Designing a nanobody against a bacterial NADAR domain

The target is a bacterial NADAR domain-containing protein, and the sequence used here may be just one domain of it. The site is a largely helical surface bordered by loops, with a mix of hydrophobic, polar and charged residues.

Target sequence: MGRAVRGFDDAAWKHAAFDLVVQGNLAKFSQHAAMGEFLLRTGEQVLVEASPYDAIWGIGMAASHADAREPARWRGQNLLGFALMAVRDRLRAG

Starting nanobody: QVQLQESGGGLVQAGGSLRLSCAASGTDLSYYYVGWYRQAPGKERELVAGIDTGGSTFYADSVKSRFTISRDNAKNTVYLQMNSLKPEDTAVYYCAAVSVYRPPSLYWGQGTQVTVSS

Residues are numbered sequentially along each chain, not by an antibody scheme. All the structures and binding effects here come from computation, not experiment. Each mutant is built on, and compared with, the best design so far, called the baseline. The first baseline is the starting nanobody, which cannot be placed on the target with confidence.

Mutant 1. S56D + Y101G ranks better than the start. The nanobody now has a defined pose, with D56 in CDR2 hydrogen bonding to target H32 and the backbone of G101 in CDR3 hydrogen bonding to target D54. Removing the tyrosine ring may let the loop approach the target, though either change could be responsible. Both enter the baseline.

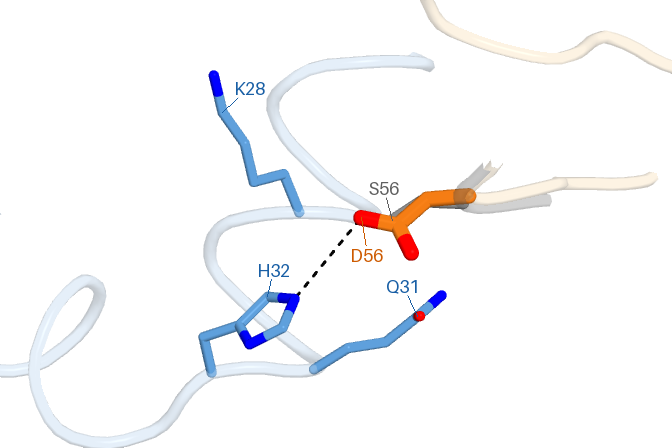
S56D near target K28, Q31 and H32, with the old side chain in gray, the new one in orange and target residues in blue. The close-ups each come from a single predicted structure, whose polar contacts are dashed; the text follows the consensus of the predictions, so the two can differ.

Mutant 2. With V34W + V100A, predicted binding is far weaker. The complex no longer has a reliable pose. In the baseline, V34 in CDR1 only grazes target L20, while V100 in CDR3 rests against target W57. Tryptophan may be too bulky for the first spot, or alanine too small to cover the ring at the second.

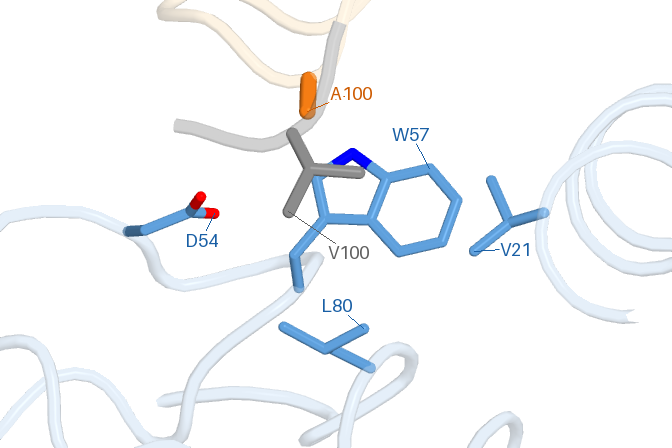
V100A with target V21, D54, W57 and L80.

Mutant 3. G35L + V100P + L106Y ranks far worse. Again the nanobody cannot be placed reliably. G35 in CDR1 lies at the edge of target L20, V100 meets target W57, and L106 in CDR3 sits among target F8, W13 and A17. Extra bulk at 35, a constrained backbone at 100 or a polar ring tip at 106 could each disturb this hydrophobic fit.

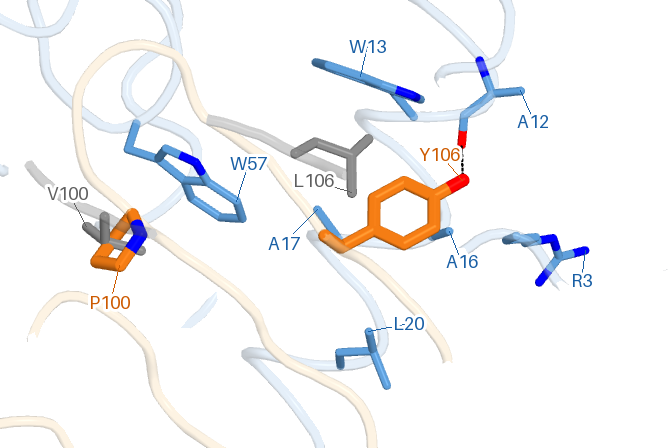
L106Y and V100P with target residues including W13, A17, L20 and W57.

Mutant 4. D52N + G54D + S105G is expected to help. In CDR2, D52 only brushes target G24 and K28, whereas N52 lies against G24 and hydrogen bonds to its backbone. Binder D54 forms a salt bridge with K28 where glycine had no steady contact, and binder D56 gains contact with target A27. Position 105 in CDR3 stays at the fringe of target F8. The CDR2 contacts are a plausible source of the gain, and all three changes are carried forward.

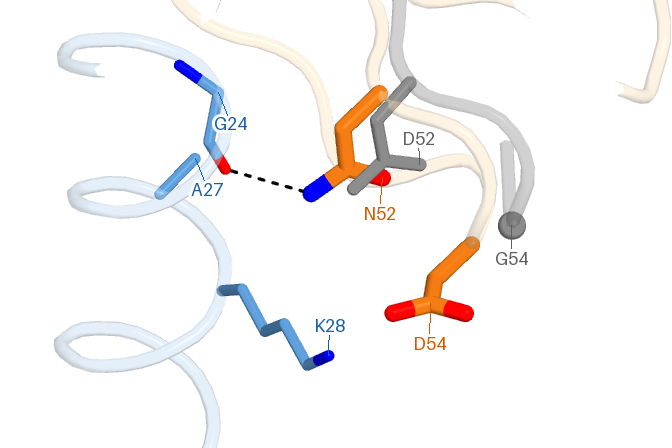
D52N and G54D beside target G24, A27 and K28.

Mutant 5. For G35D + L106I, predicted affinity falls sharply. The nanobody adopts a different pose, in which D35 forms a salt bridge with target R90. I106 has no steady contact, losing leucine's packing against target F8, W13 and A17 and its backbone hydrogen bond with target V5. A charge beside hydrophobic target L20 may disfavor the old pose, as may isoleucine's different branching.

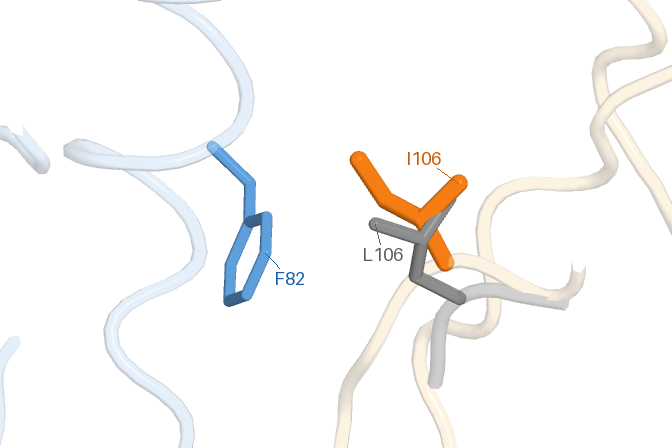
L106I near target F82, with the old binder laid onto the new pose.

Mutant 6. N52S + G101R ranks worse. S52 still touches target G24 but loses the hydrogen bond. R101 trades the backbone bond to target D54 for a salt bridge with target E49, and binder P104 leaves target I56. Binder D56 and V100 pick up contacts with target K28 and V21, respectively, but these gains apparently fail to make up for the losses.

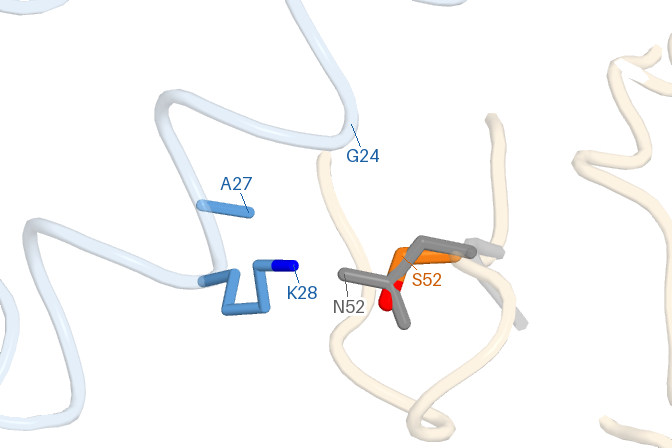
N52S beside target G24, A27 and K28.

Mutant 7. F58L + V98I makes predicted binding much weaker. No dependable pose remains. In the baseline, F58 in CDR2 lies across target L20, Q23, G24 and A27, and V98 in CDR3 fits between target A17, L20 and W57. Both changes keep the side chain hydrophobic, so shape probably matters at one or both positions.

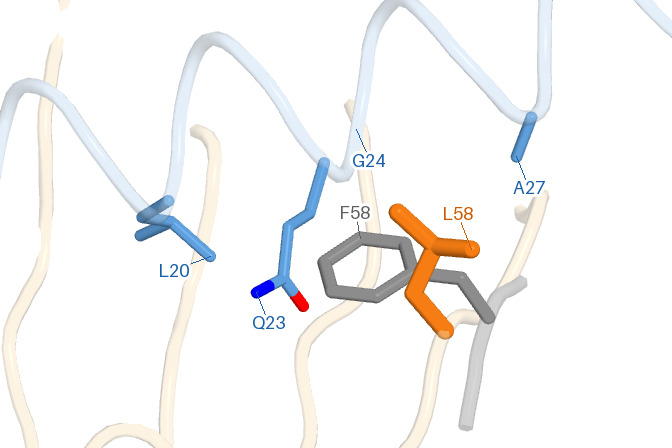
F58L with target L20, Q23, G24 and A27.

Mutant 8. D56S + S99N + P103R is expected to hurt. S56 gives up the hydrogen bond to target H32 and the contact with A27. In CDR3, N99 loses serine's backbone hydrogen bond to target W57, while position 103 has no steady contact before or after. Also lost are binder Y33's contact with target G24, the salt bridge to target K28, and G101's bond to target D54. The loosening spans all three loops and cannot be pinned on one change.

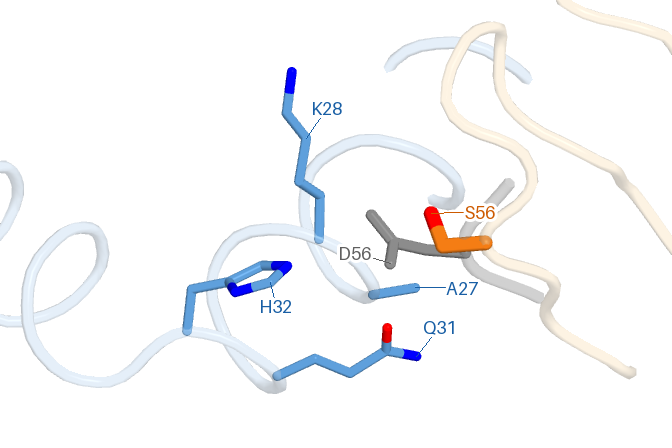
D56S near target A27, K28, Q31 and H32.

Mutant 9. N52I + G105T leaves predicted affinity about the same. I52 replaces the hydrogen bond with packing against target G24 and K28, and T105 remains peripheral. The K28 salt bridge goes, as do the contacts of binder Y33 with G24 and binder D56 with target A27. Meanwhile, binder Y94 and A96 reach target W13, and V98 reaches target F8. The trade seems to even out, and the baseline stays.

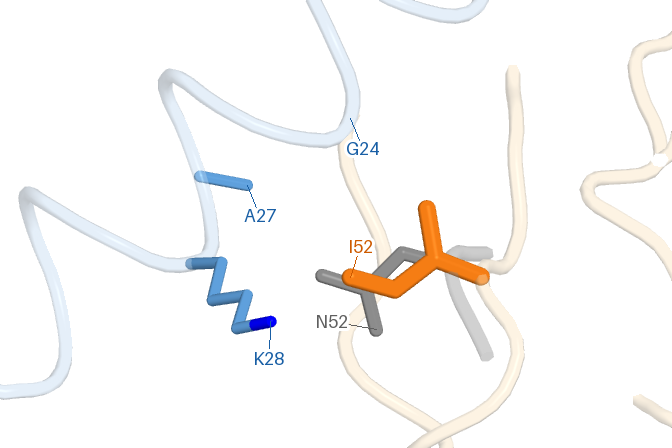
N52I beside target G24, A27 and K28.

Mutant 10. With V98T + V100S, the design ranks far worse. T98 only skims target A17, L20, V21 and W57, where valine was seated against all but V21. S100 still meets W57, but neighboring G101 loses its bond to target D54. Both changes bring a hydroxyl to a hydrophobic patch, where shedding water probably costs more than the contacts repay.

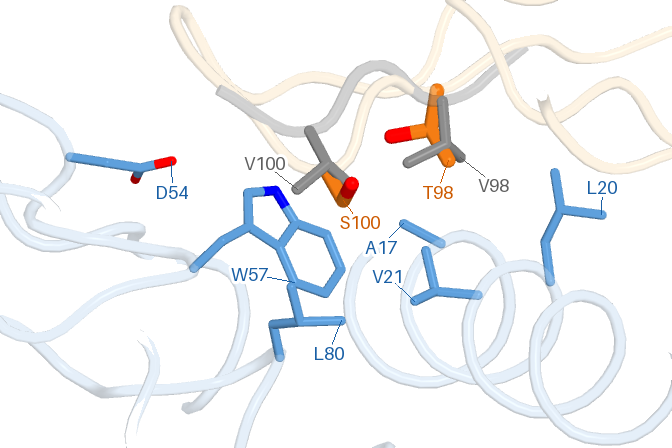
V98T and V100S with target A17, L20, V21, D54, W57 and L80.

Mutant 11. D54Y + T57I + L106F ranks level with the baseline. Binder Y54 leans on target K28 in place of the salt bridge. Binder I57 in CDR2 keeps the hydrogen bond to target Q31, which uses its backbone rather than its side chain. F106 holds on to target W13 and A17 but loses F8 and the bond with V5. The salt bridge thus looks replaceable, at least in this combination. None of the changes is kept.

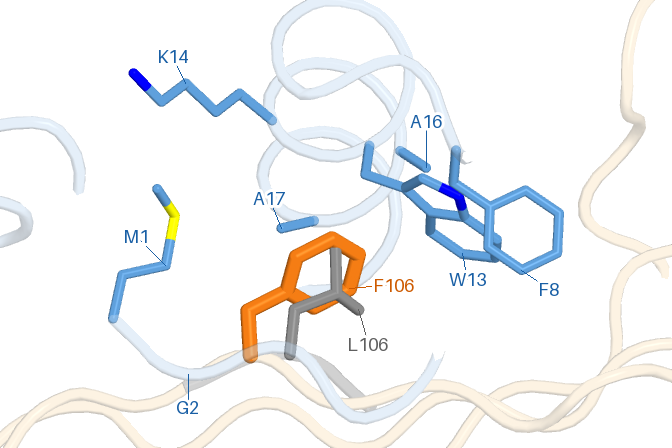
L106F with target residues including F8, W13, A16 and A17.

Mutant 12. Y33S + P104L brings a large fall in predicted affinity. Y33 in CDR1 covers target L20, V21 and G24 and hydrogen bonds to N25, whereas serine just reaches L20. P104 in CDR3 nestles against target D54 and I56, but leucine makes only glancing contacts. G101's backbone bond and binder D56's contact with target A27 disappear too. Tyrosine's reach and proline's hold on the loop shape may both matter.

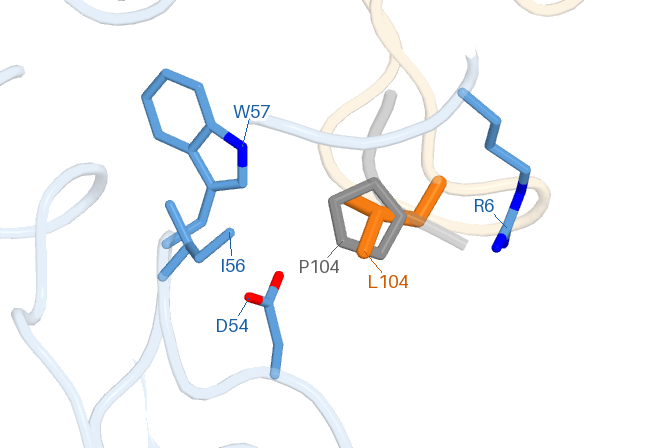
P104L near target R6, D54, I56 and W57.

Mutant 13. For D56S + V100I, predicted binding is stronger. Valine at 100 contacts target W57, while the longer isoleucine also reaches target V21 and L80. Binder Y94 and A96 settle against target W13. S56 loses its contacts with target H32 and A27, and the K28 salt bridge, binder T57's bond to target Q31 and Y33's contact with target G24 also go. Fuller hydrophobic packing seems to outweigh these losses, although V100I is not tested alone. Both changes join the baseline, restoring the original serine at 56.

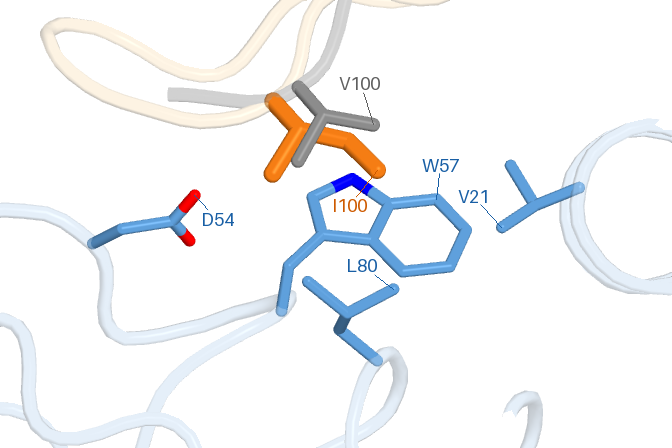
V100I with target V21, D54, W57 and L80.

Mutant 14. I100V + G101R + G105S ranks much worse. V100 keeps target V21 and W57 but falls short of L80. R101 loses the bond to target D54 and finds no steady partner, and position 105 stays marginal. Framework residues Y37, R45 and Y94 all come away from target W13, while binder W108 gains target A16. The CDR3 changes seem to alter how the nanobody's body sits.

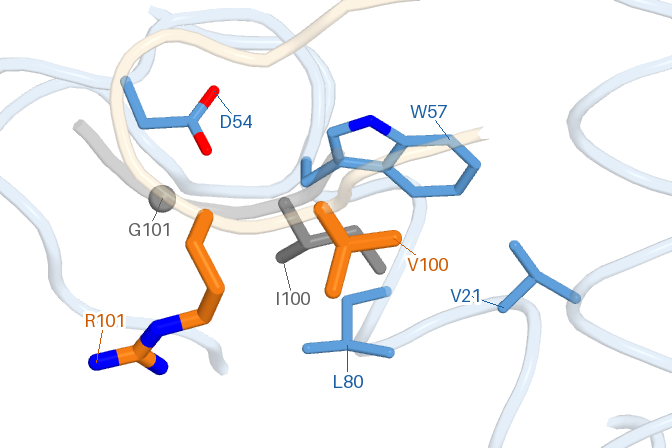
I100V and G101R with target V21, D54, W57 and L80.

Mutant 15. With I100V + G101R, predicted affinity falls steeply. The previous mutant's drop therefore does not require G105S. V100 again misses target L80. As in mutant 6, R101 swaps the bond to target D54 for a salt bridge with target E49, and P104 leaves target I56. That recurring pattern suggests arginine pulls the loop out of its fit, though the shorter side chain at 100 may share the cost.

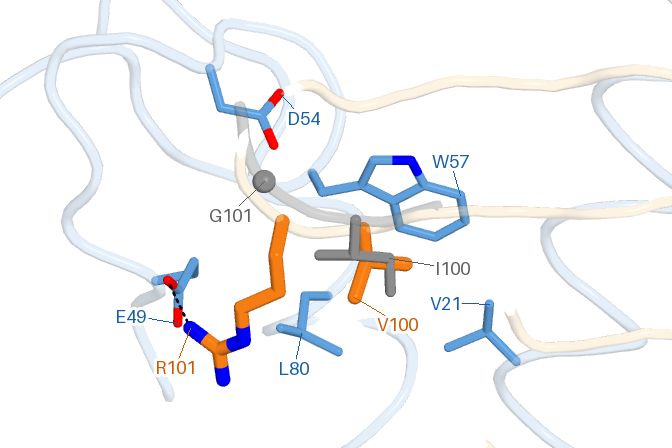
I100V and G101R with target V21, E49, D54, W57 and L80.

Mutant 16. F58I + P104N is expected to hurt badly. The pose shifts, and I58 retains only target Q23, losing L20, G24 and A27. N104 hydrogen bonds to target D54 but gives up proline's packing there and against target I56. A branched side chain probably cannot cover the helix as the flat phenyl ring does, and the new hydrogen bond does not rescue the pair.

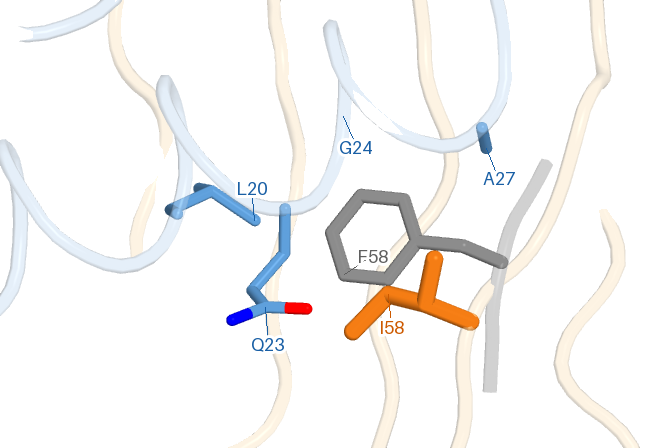
F58I with target L20, Q23, G24 and A27.

Mutant 17. Under F58Y + G101P, predicted binding is far weaker. Y58 keeps the aromatic ring yet contacts only target Q23, perhaps because its hydroxyl has no room against the helix. P101 loses the bond to target D54, which makes chemical sense, since proline has no backbone NH to donate and restricts the loop's shape.

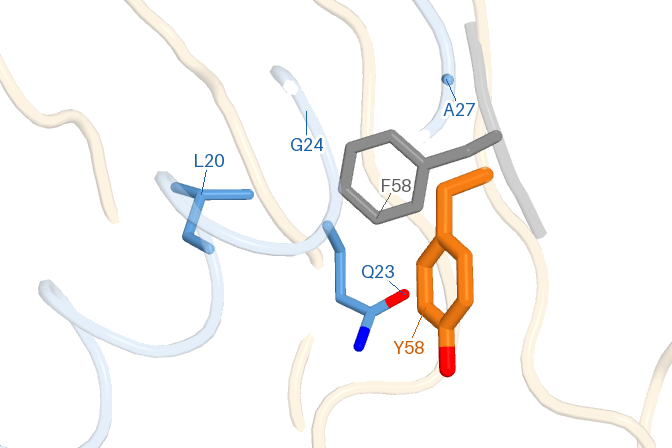
F58Y with target L20, Q23, G24 and A27.

Mutant 18. V98I + Y107D ranks worse. I98 keeps target A17 and W57 but exchanges L20 for W13. In CDR3, D107 meets target F8, where tyrosine only brushed target R6. Binder Y37, R45 and Y94 lose W13, while W108 gains target A16. Isoleucine may be too large here and nudge the framework away, but the new charge at 107 could also contribute.

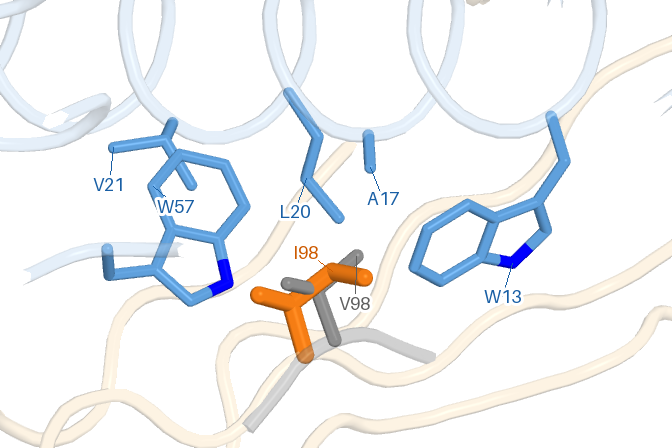
V98I with target W13, A17, L20, V21 and W57.

The best design overall is mutant 13, which carries D52N + G54D + V100I + Y101G + S105G relative to the start. It ranks far better than the starting nanobody, and its predicted interface is moderately confident.

Final nanobody: QVQLQESGGGLVQAGGSLRLSCAASGTDLSYYYVGWYRQAPGKERELVAGINTDGSTFYADSVKSRFTISRDNAKNTVYLQMNSLKPEDTAVYYCAAVSIGRPPGLYWGQGTQVTVSS

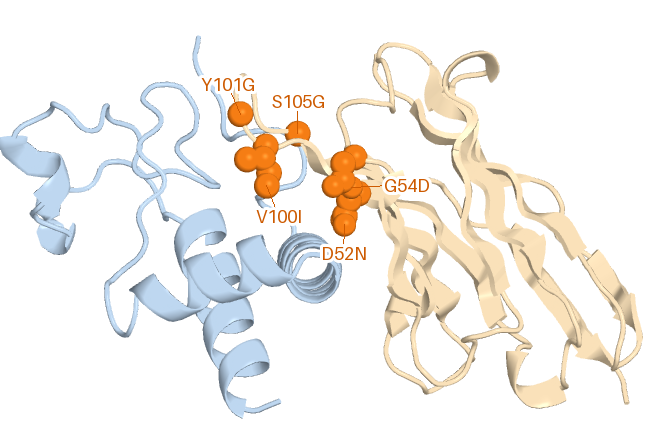
The whole final complex, with the target in pale blue, the binder in pale orange and side chains that differ from the start as orange spheres.

The predictions favor close hydrophobic coverage of this target, with the caveat that every mutant combines changes. In CDR3, that means a compact valine at 98 against target A17, L20 and W57, and a longer isoleucine at 100 reaching target V21, W57 and L80. Glycine at 101 and proline at 104 suit the target loop around D54 and I56, with binder R102 resting on target Y53. Leucine at 106 covers target G7, F8, W13 and A17, and phenylalanine there appears tolerable.

Along the target's helical face, the preferred residues are tyrosine at 33, which pairs packing with a hydrogen bond to target N25, and phenylalanine at 58, spanning target L20 to A27. The framework matters too: binder Y37, R45, Y94 and W108 join A96 around target W13, and binder L47 meets target D19, L20 and Q23. Binder positions 52, 54, 56 and 105 look more forgiving.

The predictions argue against small or polar side chains at 98 and 100, isoleucine at 98, arginine or proline at 101, bulk at 34, bulk or charge at 35, and the replacements tried for Y33, F58 and P104. A new salt bridge is not expected to pay off here when it comes at the expense of the hydrophobic fit or the CDR3 backbone contact.